# Shaping a nanobody against a DUF2524 family protein

The target is a DUF2524 family protein from Bacillaceae, and the sequence used here may be just one domain of it. The site is a helical surface where leucines lie among charged and polar side chains.

Target sequence: MTHQMEFLHEQLNNARLAVERNQQNDTGYSEAQQYIKLAEEALNEIMQSNDKEDNKEIQRATDLLRLLEETNQATT

Starting binder, a 122-residue nanobody: QVQLVESGGGSVQPGESLRLSCQASGRSISNYIMAWYRQAPGKQRELVARIYTNGNAKYGDSAWGRFTISRDNTRNTVYLQMTSLNVEDTAVYYCNGIKLEPNPYEGFSEYWGRGTQVTVSS

Structure prediction before any mutation:
Amino acid sequence: MTHQMEFLHEQLNNARLAVERNQQNDTGYSEAQQYIKLAEEALNEIMQSNDKEDNKEIQRATDLLRLLEETNQATT
Amino acid sequence: QVQLVESGGGSVQPGESLRLSCQASGRSISNYIMAWYRQAPGKQRELVARIYTNGNAKYGDSAWGRFTISRDNTRNTVYLQMTSLNVEDTAVYYCNGIKLEPNPYEGFSEYWGRGTQVTVSS
Repeated sequence: MTHQMEFLHEQLNNARLAVERNQQNDTGYSEAQQYIKLAEEALNEIMQSNDKEDNKEIQRATDLLRLLEETNQATT
Repeated sequence: QVQLVESGGGSVQPGESLRLSCQASGRSISNYIMAWYRQAPGKQRELVARIYTNGNAKYGDSAWGRFTISRDNTRNTVYLQMTSLNVEDTAVYYCNGIKLEPNPYEGFSEYWGRGTQVTVSS
């Protein structure tokens, strides 16, 4: 697990928590968007390194980001 | 693990209505994002409607304001009310559930029902 993959998962977890707060009380939209953006940037950097060993984790992260963005947009 | 079972499918004529049900068992769906998808022969599976844990809904283009997704967490059930059906709505309809996992390395878990056939023919 590279340092970039660890950073990506940290941002994904932060985004998940903010999305869940936004679903509950409408207070996490901007925070979730910030973490989603950080996760997207980290994912893009990992993809540019051409590290094909992480293809399955990259796909899972991509799917999770899409889900988090859709969920966050639906909760405001 | 949650198990999802769809019901309410059948054959109807254009313009008629159907109500699909998705009964969940094994786990409460109160913290699941639930959805209906459909797949017509020769086509890719497409989103029909999604309902989030707070009750807000998102609809795919195919629904066009004719379909309504709803959930009843006390009955552990999700519904799809379909009205003004036409021949192009003929498909297998699938119930879907997604749970965001607390462990970031697990991401989310996704569950599918076996589907229920809806046939609209004149």

Residues are numbered sequentially along each chain, not by an antibody scheme. Nothing here is measured in a lab: every structure and every outcome comes from a computer prediction.

At the start, the binder's CDR2 loop meets target Q23, E70, T71 and A74. Its CDR3 loop spans target M1, H9, N13 and R16, along with D63, L64, L67 and L68. Each step alters the current lead, the best design so far, and its changes carry forward only if they improve on it.

## 1. Y52H

If I had to sum up the prediction for Y52H in a word, it'd be "worse". Binder Y52, in CDR2, rests against target T71 and A74, while the histidine variant cannot be placed reliably. The smaller, more polar ring may cover that patch less well. Y52 stays.

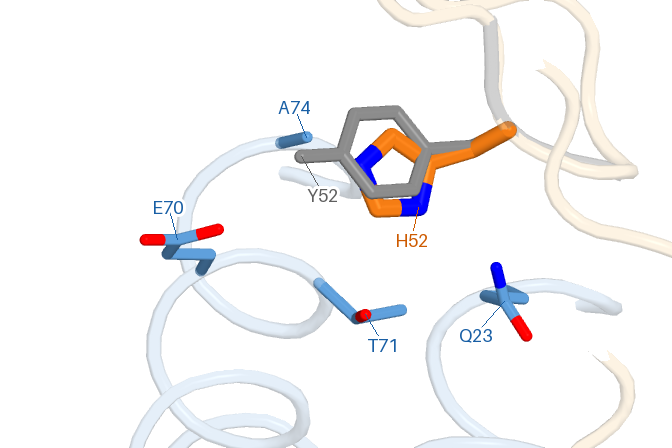
Y52H overlaid on the earlier pose, with the old side chain gray, the new one orange, and target Q23, E70, T71 and A74 blue. Throughout, dashed lines are the polar contacts of just the one model drawn; a bond that most other predictions lack is treated as absent in the text.

## 2. K58Q and Y105A

With K58Q and Y105A, the binder's predicted affinity rises. In CDR2, position 58 gives up its salt bridge to target E70. In CDR3, Y105 lay against target M1 and H9, whereas A105 makes a backbone hydrogen bond to target R60. A small side chain may let the loop settle differently, though neither change can take sole credit. Both carry forward.

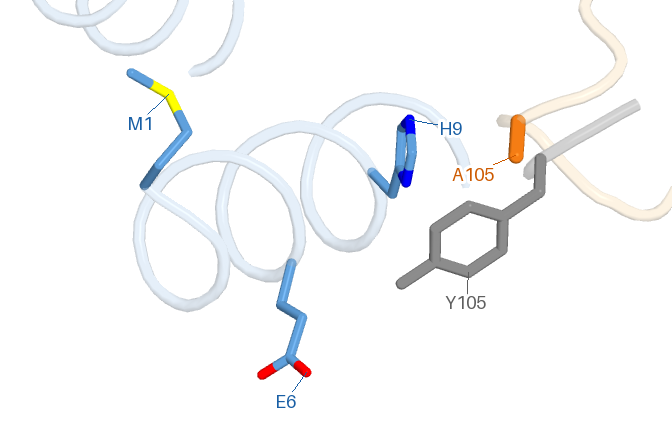
Y105A beside target M1, E6 and H9.

## 3. T53H and P104N

Next come T53H and P104N, and the result is a far looser predicted binder than the current lead. Binder T53 hydrogen-bonds to target Q23, and P104, in CDR3, sits against target H9 and N13. The variant has no dependable pose to show which change does the harm. Both are dropped.

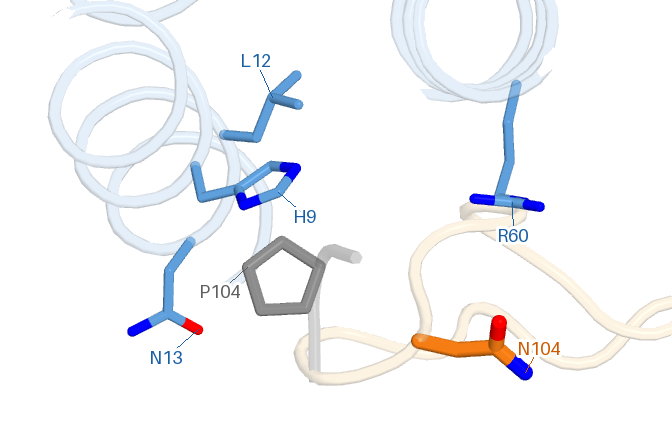
P104N overlaid on the earlier pose, near target H9, L12, N13 and R60.

## 4. A105Y and E106G

As for A105Y and E106G, the binder ends up binding worse in the model. The restored tyrosine returns to target M1 and H9 and loses the backbone bond to target R60, which position 106 only grazes either way. This fits a preference for a small residue at 105, although glycine could also loosen the loop. Neither is kept.

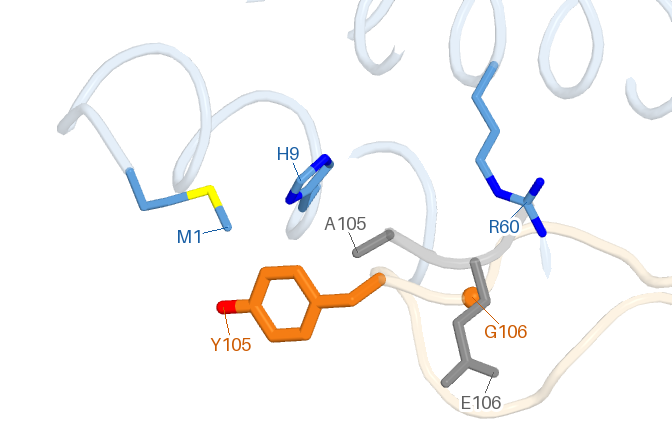
A105Y and E106G with target M1, H9 and R60.

## 5. N54L and P104E

Benchmarked against the current lead, the N54L and P104E variant ranks far lower for predicted binding and cannot be placed with confidence. Binder N54 only brushes target Q23 and T75, so losing the proline against target H9 and N13 seems the likelier cause, though the pair leaves that open. The lead stands.

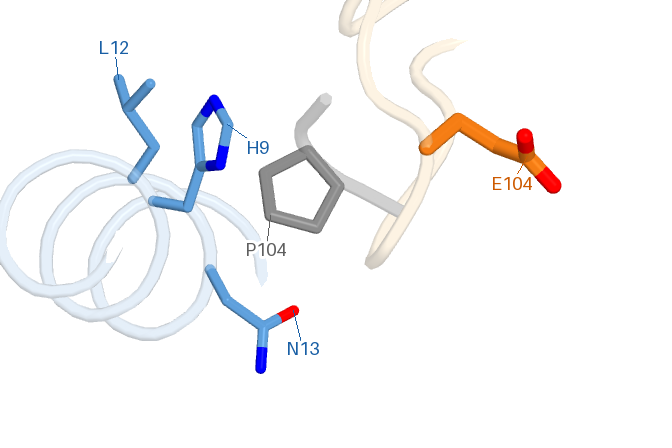
P104E overlaid on the earlier pose, near target H9, L12 and N13.

## 6. E106D and F108W

Summed up briefly, the prediction for E106D and F108W is "far worse". Binder E106 hardly reaches target R60, but F108, also in CDR3, nestles against target D63, L64 and L67. Tryptophan may be too bulky there, although without a trustworthy pose that is a guess. Both are discarded.

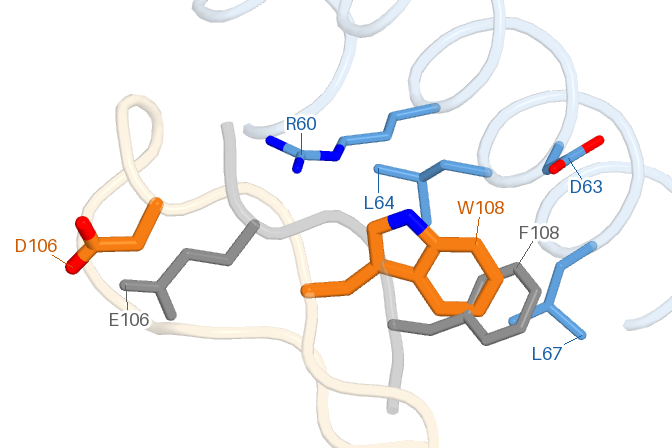
F108W and E106D with target R60, D63, L64 and L67.

## 7. T53Y and L100F

With T53Y and L100F, the computed affinity rises. Binder Y53 lies against target E20 and Q23, and the hydrogen bond to Q23 now involves the backbone. In CDR3, F100 keeps leucine's contacts with target R16, L67 and L68 and adds L64 and T71. The broader ring plausibly fills this leucine-rich patch better, but either change could drive the gain. This becomes the current lead.

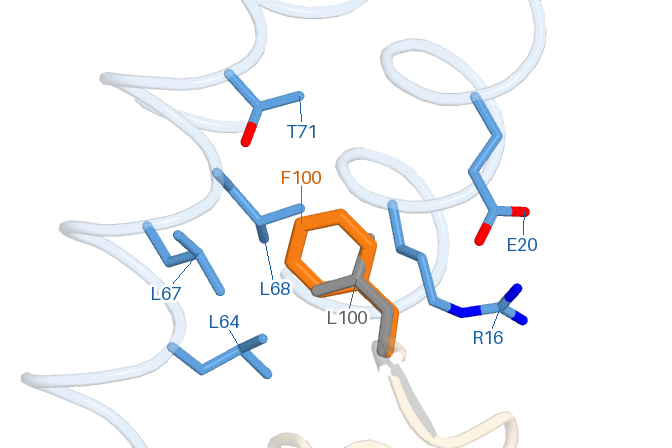
L100F among target R16, E20, L64, L67, L68 and T71.

## 8. N54G and E101K

Here N54G and E101K are under evaluation, and they give a looser predicted binder. Binder N54 by now leans on target Q23 and makes a backbone hydrogen bond to it, while glycine keeps only a faint touch. Position 101 skims target R16 with either charge. The loss at Q23 may explain the drop, despite a new contact between binder A105 and target H9. Neither is kept.

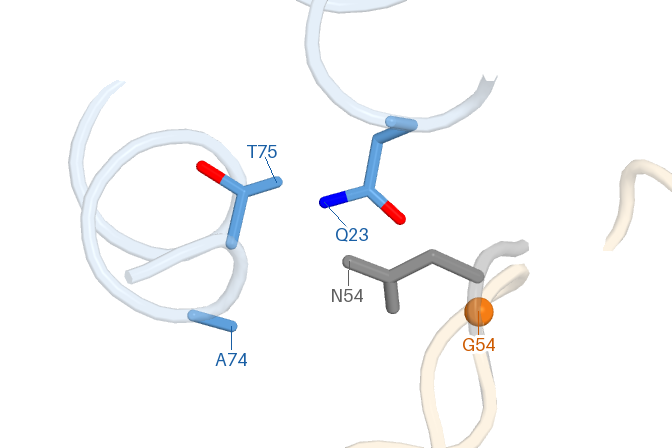
N54G near target Q23, A74 and T75.

## 9. A105V and E106I

As for A105V and E106I, the binder is predicted to bind about as well as before. V105 trades the backbone bond to target R60 for packing against target H9, and position 106 stays marginal. Binder I98 gains packing with target L67, while binder Y53, N54 and P104 lose it with target E20, Q23 and N13, respectively. These shifts may offset one another, and the lead is unchanged.

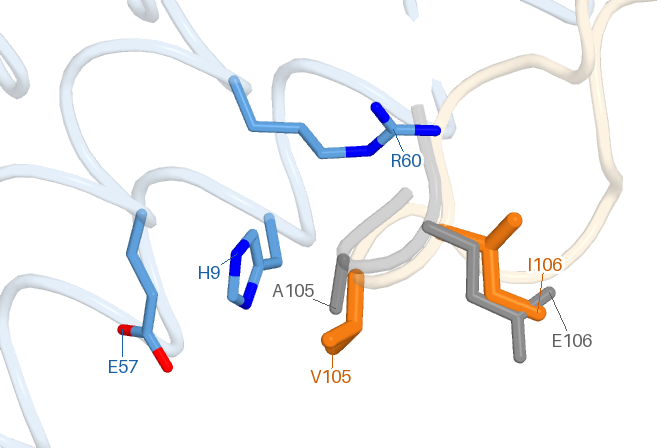
A105V and E106I with target H9, E57 and R60.

## 10. I98Y

Set against the current lead, I98Y ranks lower for predicted binding. Binder I98, in CDR3, scarcely meets target L67, whereas tyrosine presses against it and hydrogen-bonds to target T71. Elsewhere, binder P104 gains target L12, and binder N56 loses target A74. The larger ring might nudge CDR2 aside, but the contacts do not clearly explain the decline. I98 stays.

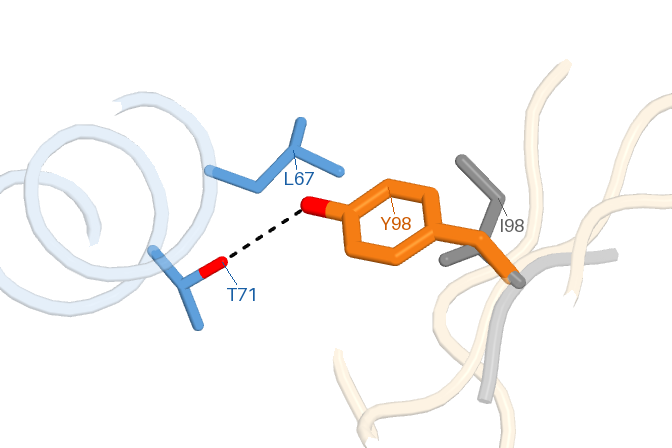
I98Y beside target L67 and T71.

## 11. Y53I and G107L

In a word, the prediction for Y53I and G107L is "neutral". Binder I53 holds on to target Q23 but loses E20. L107 reaches target R60, A61 and L64, where glycine only skimmed L64. Binder F108 picks up target R60, and I98 packs against target L67, but P104 loses target N13 and A105 its bond to R60. The rearrangement brings no net benefit, so neither change is kept.

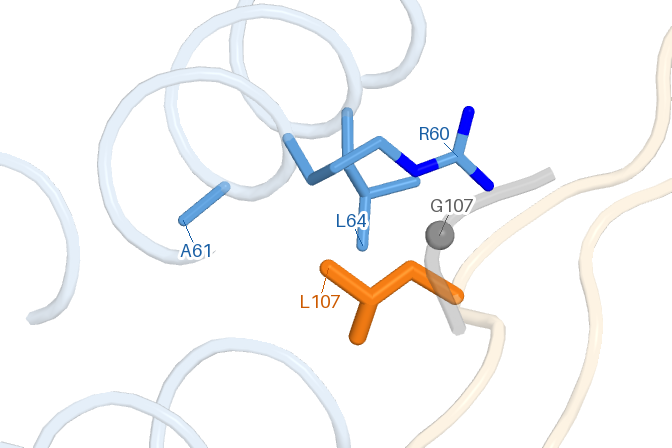
G107L with target R60, A61 and L64.

## 12. F100S and E106W

With F100S and E106W, the modelled affinity falls sharply, and no reliable pose emerges. Small, polar serine probably cannot replace a ring that spans target R16, L64, L67, L68 and T71. Tryptophan at the peripheral position 106 could also contribute. The lead stands.

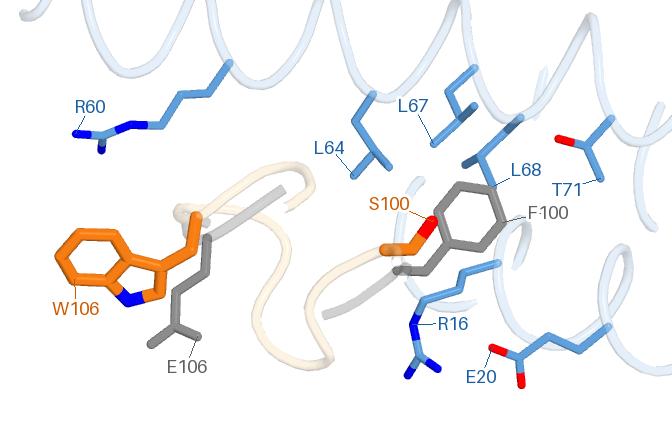
F100S and E106W with target R16, R60, L64, L67, L68 and T71.

## 13. Y53P

This step tests Y53P alone, and the result is a far tighter predicted binder than the current lead. Proline still sits against target Q23, yet gives up the backbone hydrogen bond to it and the packing with target E20. The contacts therefore do not explain the gain. Proline restricts the backbone, so it may hold CDR2 in a shape that suits the site. This is the new lead.

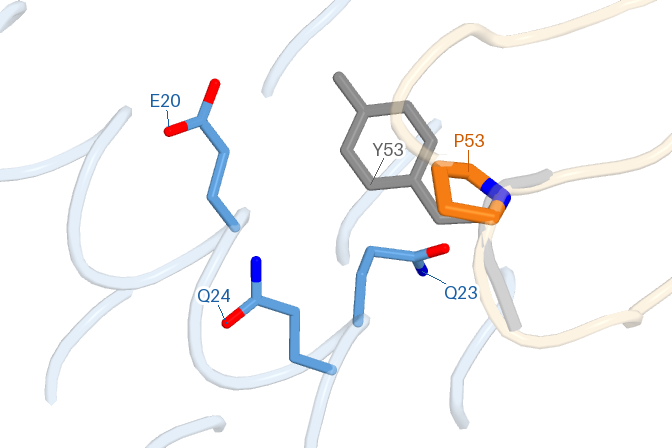
Y53P near target E20, Q23 and Q24.

## 14. P102R

As for P102R, the binder is expected to bind about as well as before. Binder P102, in CDR3, only brushes target N13 and R16, while R102 makes a backbone hydrogen bond to R16. Any benefit may be offset by a more flexible loop or by bringing two positive charges together. P102 stays.

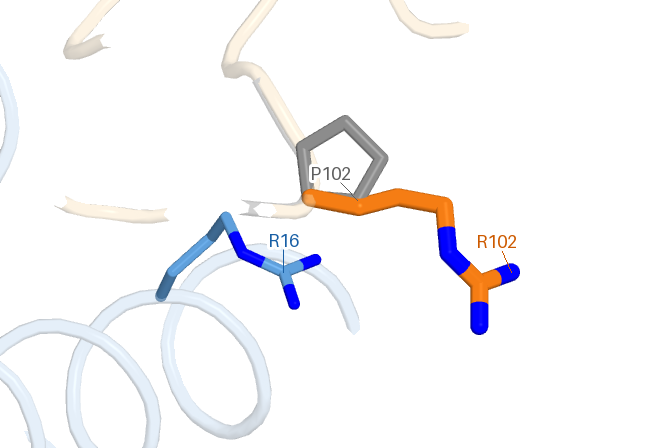
P102R beside target R16.

## 15. P104K

Compared with the current lead, P104K ranks far lower for predicted binding. Lysine finds no lasting contact where proline rested on target H9 and N13, and neighboring A105 loses its bond to target R60. New packing of binder Y52 with target E70 and binder I98 with target L67 does not compensate. This single change shows that position 104 matters, probably for both packing and loop shape. Proline stays.

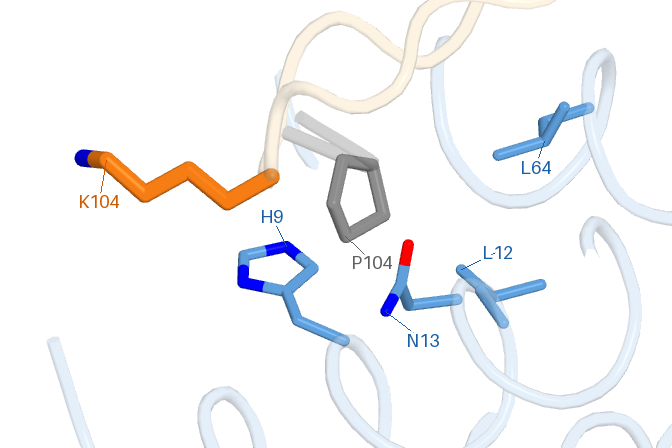
P104K with target H9, L12, N13 and L64.

## 16. I33L and A105L

My one-word summary of the prediction for I33L and A105L is "worse". In CDR1, I33 touches target L67 and T71, but leucine keeps only L67. L105 retains the backbone bond to target R60 and reaches target M1 and H9, as tyrosine did. Either the lost T71 contact or the bulk at 105 could be responsible. Both are dropped.

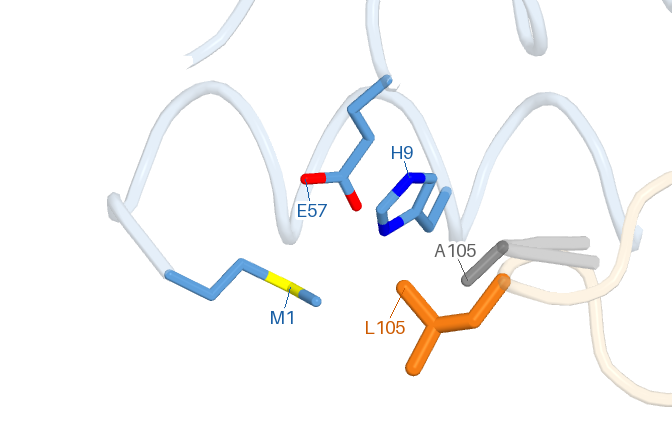
A105L near target M1, H9 and E57.

## 17. F108M

With F108M, the predicted affinity falls. Methionine still meets target D63 and L67 but loses L64. Although both side chains are hydrophobic, a flat, rigid ring seems to cover this stretch of helix better than a flexible chain. F108 stays.

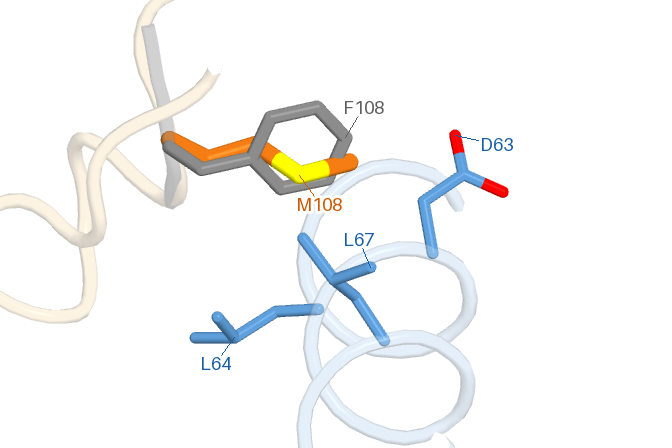
F108M beside target D63, L64 and L67.

## 18. Q58M and P104S

The changes under evaluation are Q58M and P104S, and they yield a far looser predicted binder. Position 58 loses its faint touch on target A74. Serine, like lysine, lets go of target H9 and N13, and binder A105 again loses its bond to target R60, which points to 104 as the likely cause. A salt bridge from binder R50 to target E70 and packing of binder I98 against target L67 do not rescue it. The lead stands.

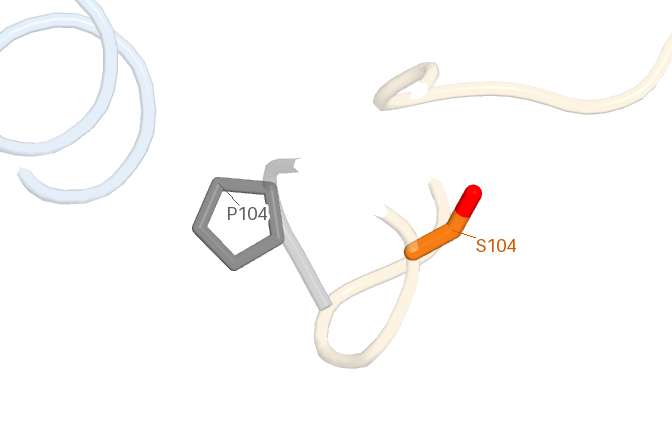
P104S with the old binder overlaid on the new pose, and no target residue close enough to draw.

## 19. N54S and P104I

As for N54S and P104I, the binder ends up with worse predicted binding. S54 preserves the contacts with target Q23. I104 keeps target H9 and N13 and adds L12, R16 and L64, so lost contacts do not account for the result. Isoleucine may supply nonpolar packing without proline's backbone restraint, though N54S could share the blame. Neither is kept.

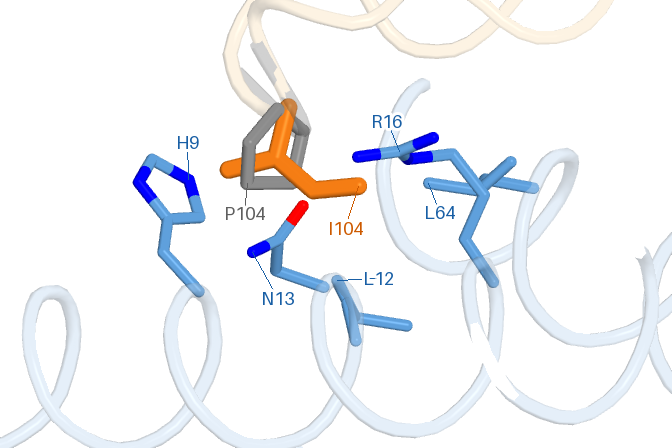
P104I among target H9, L12, N13, R16 and L64.

## The final design

The best design is the lead from step 13, which differs from the start by T53P, K58Q, L100F and Y105A. It is predicted to bind far better than the starting nanobody, and its interface is modelled with confidence.

Final sequence: QVQLVESGGGSVQPGESLRLSCQASGRSISNYIMAWYRQAPGKQRELVARIYPNGNAQYGDSAWGRFTISRDNTRNTVYLQMTSLNVEDTAVYYCNGIKFEPNPAEGFSEYWGRGTQVTVSS

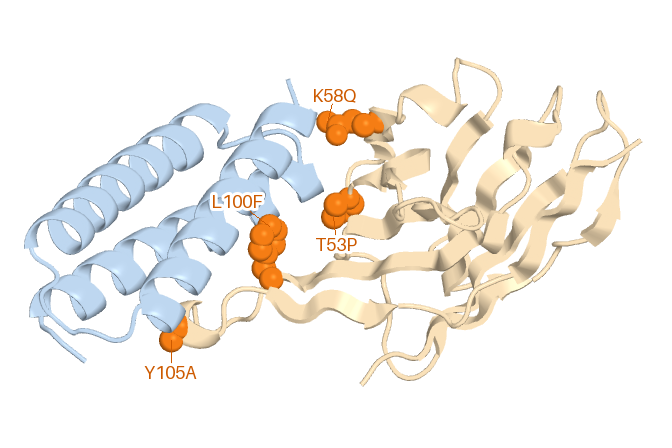
The whole final complex, with the target pale blue, the binder pale orange, and side chains that differ from the start as orange spheres.

## What this target wants from a binder

The predictions favor phenylalanines at binder positions 100 and 108, together covering target L64, L67 and L68. Methionine at 108 falls short, and the variants carrying tryptophan at 108 or serine at 100 fare far worse, each alongside another change.

They also favor proline at binder 53, against target Q23, and at binder 104, against target H9 and N13. Every variant with a polar or charged residue at 104 ranks far lower, and the one with isoleucine suffers less. At binder 105, a small side chain looks safest: alanine is in the best design, valine appears tolerated, and leucine and tyrosine occur in lower-ranked designs.

Around this core, the predictions support keeping binder Y52 against target T71 and A74 and, less certainly, binder I33 against target L67 and T71 and binder N54 against target Q23. Salt bridges to target E70 appear dispensable. Adding bulk just to gain contacts, as with tyrosine at binder 98, is best avoided. The modelled site seems to reward well-fitted rings on restrained loops.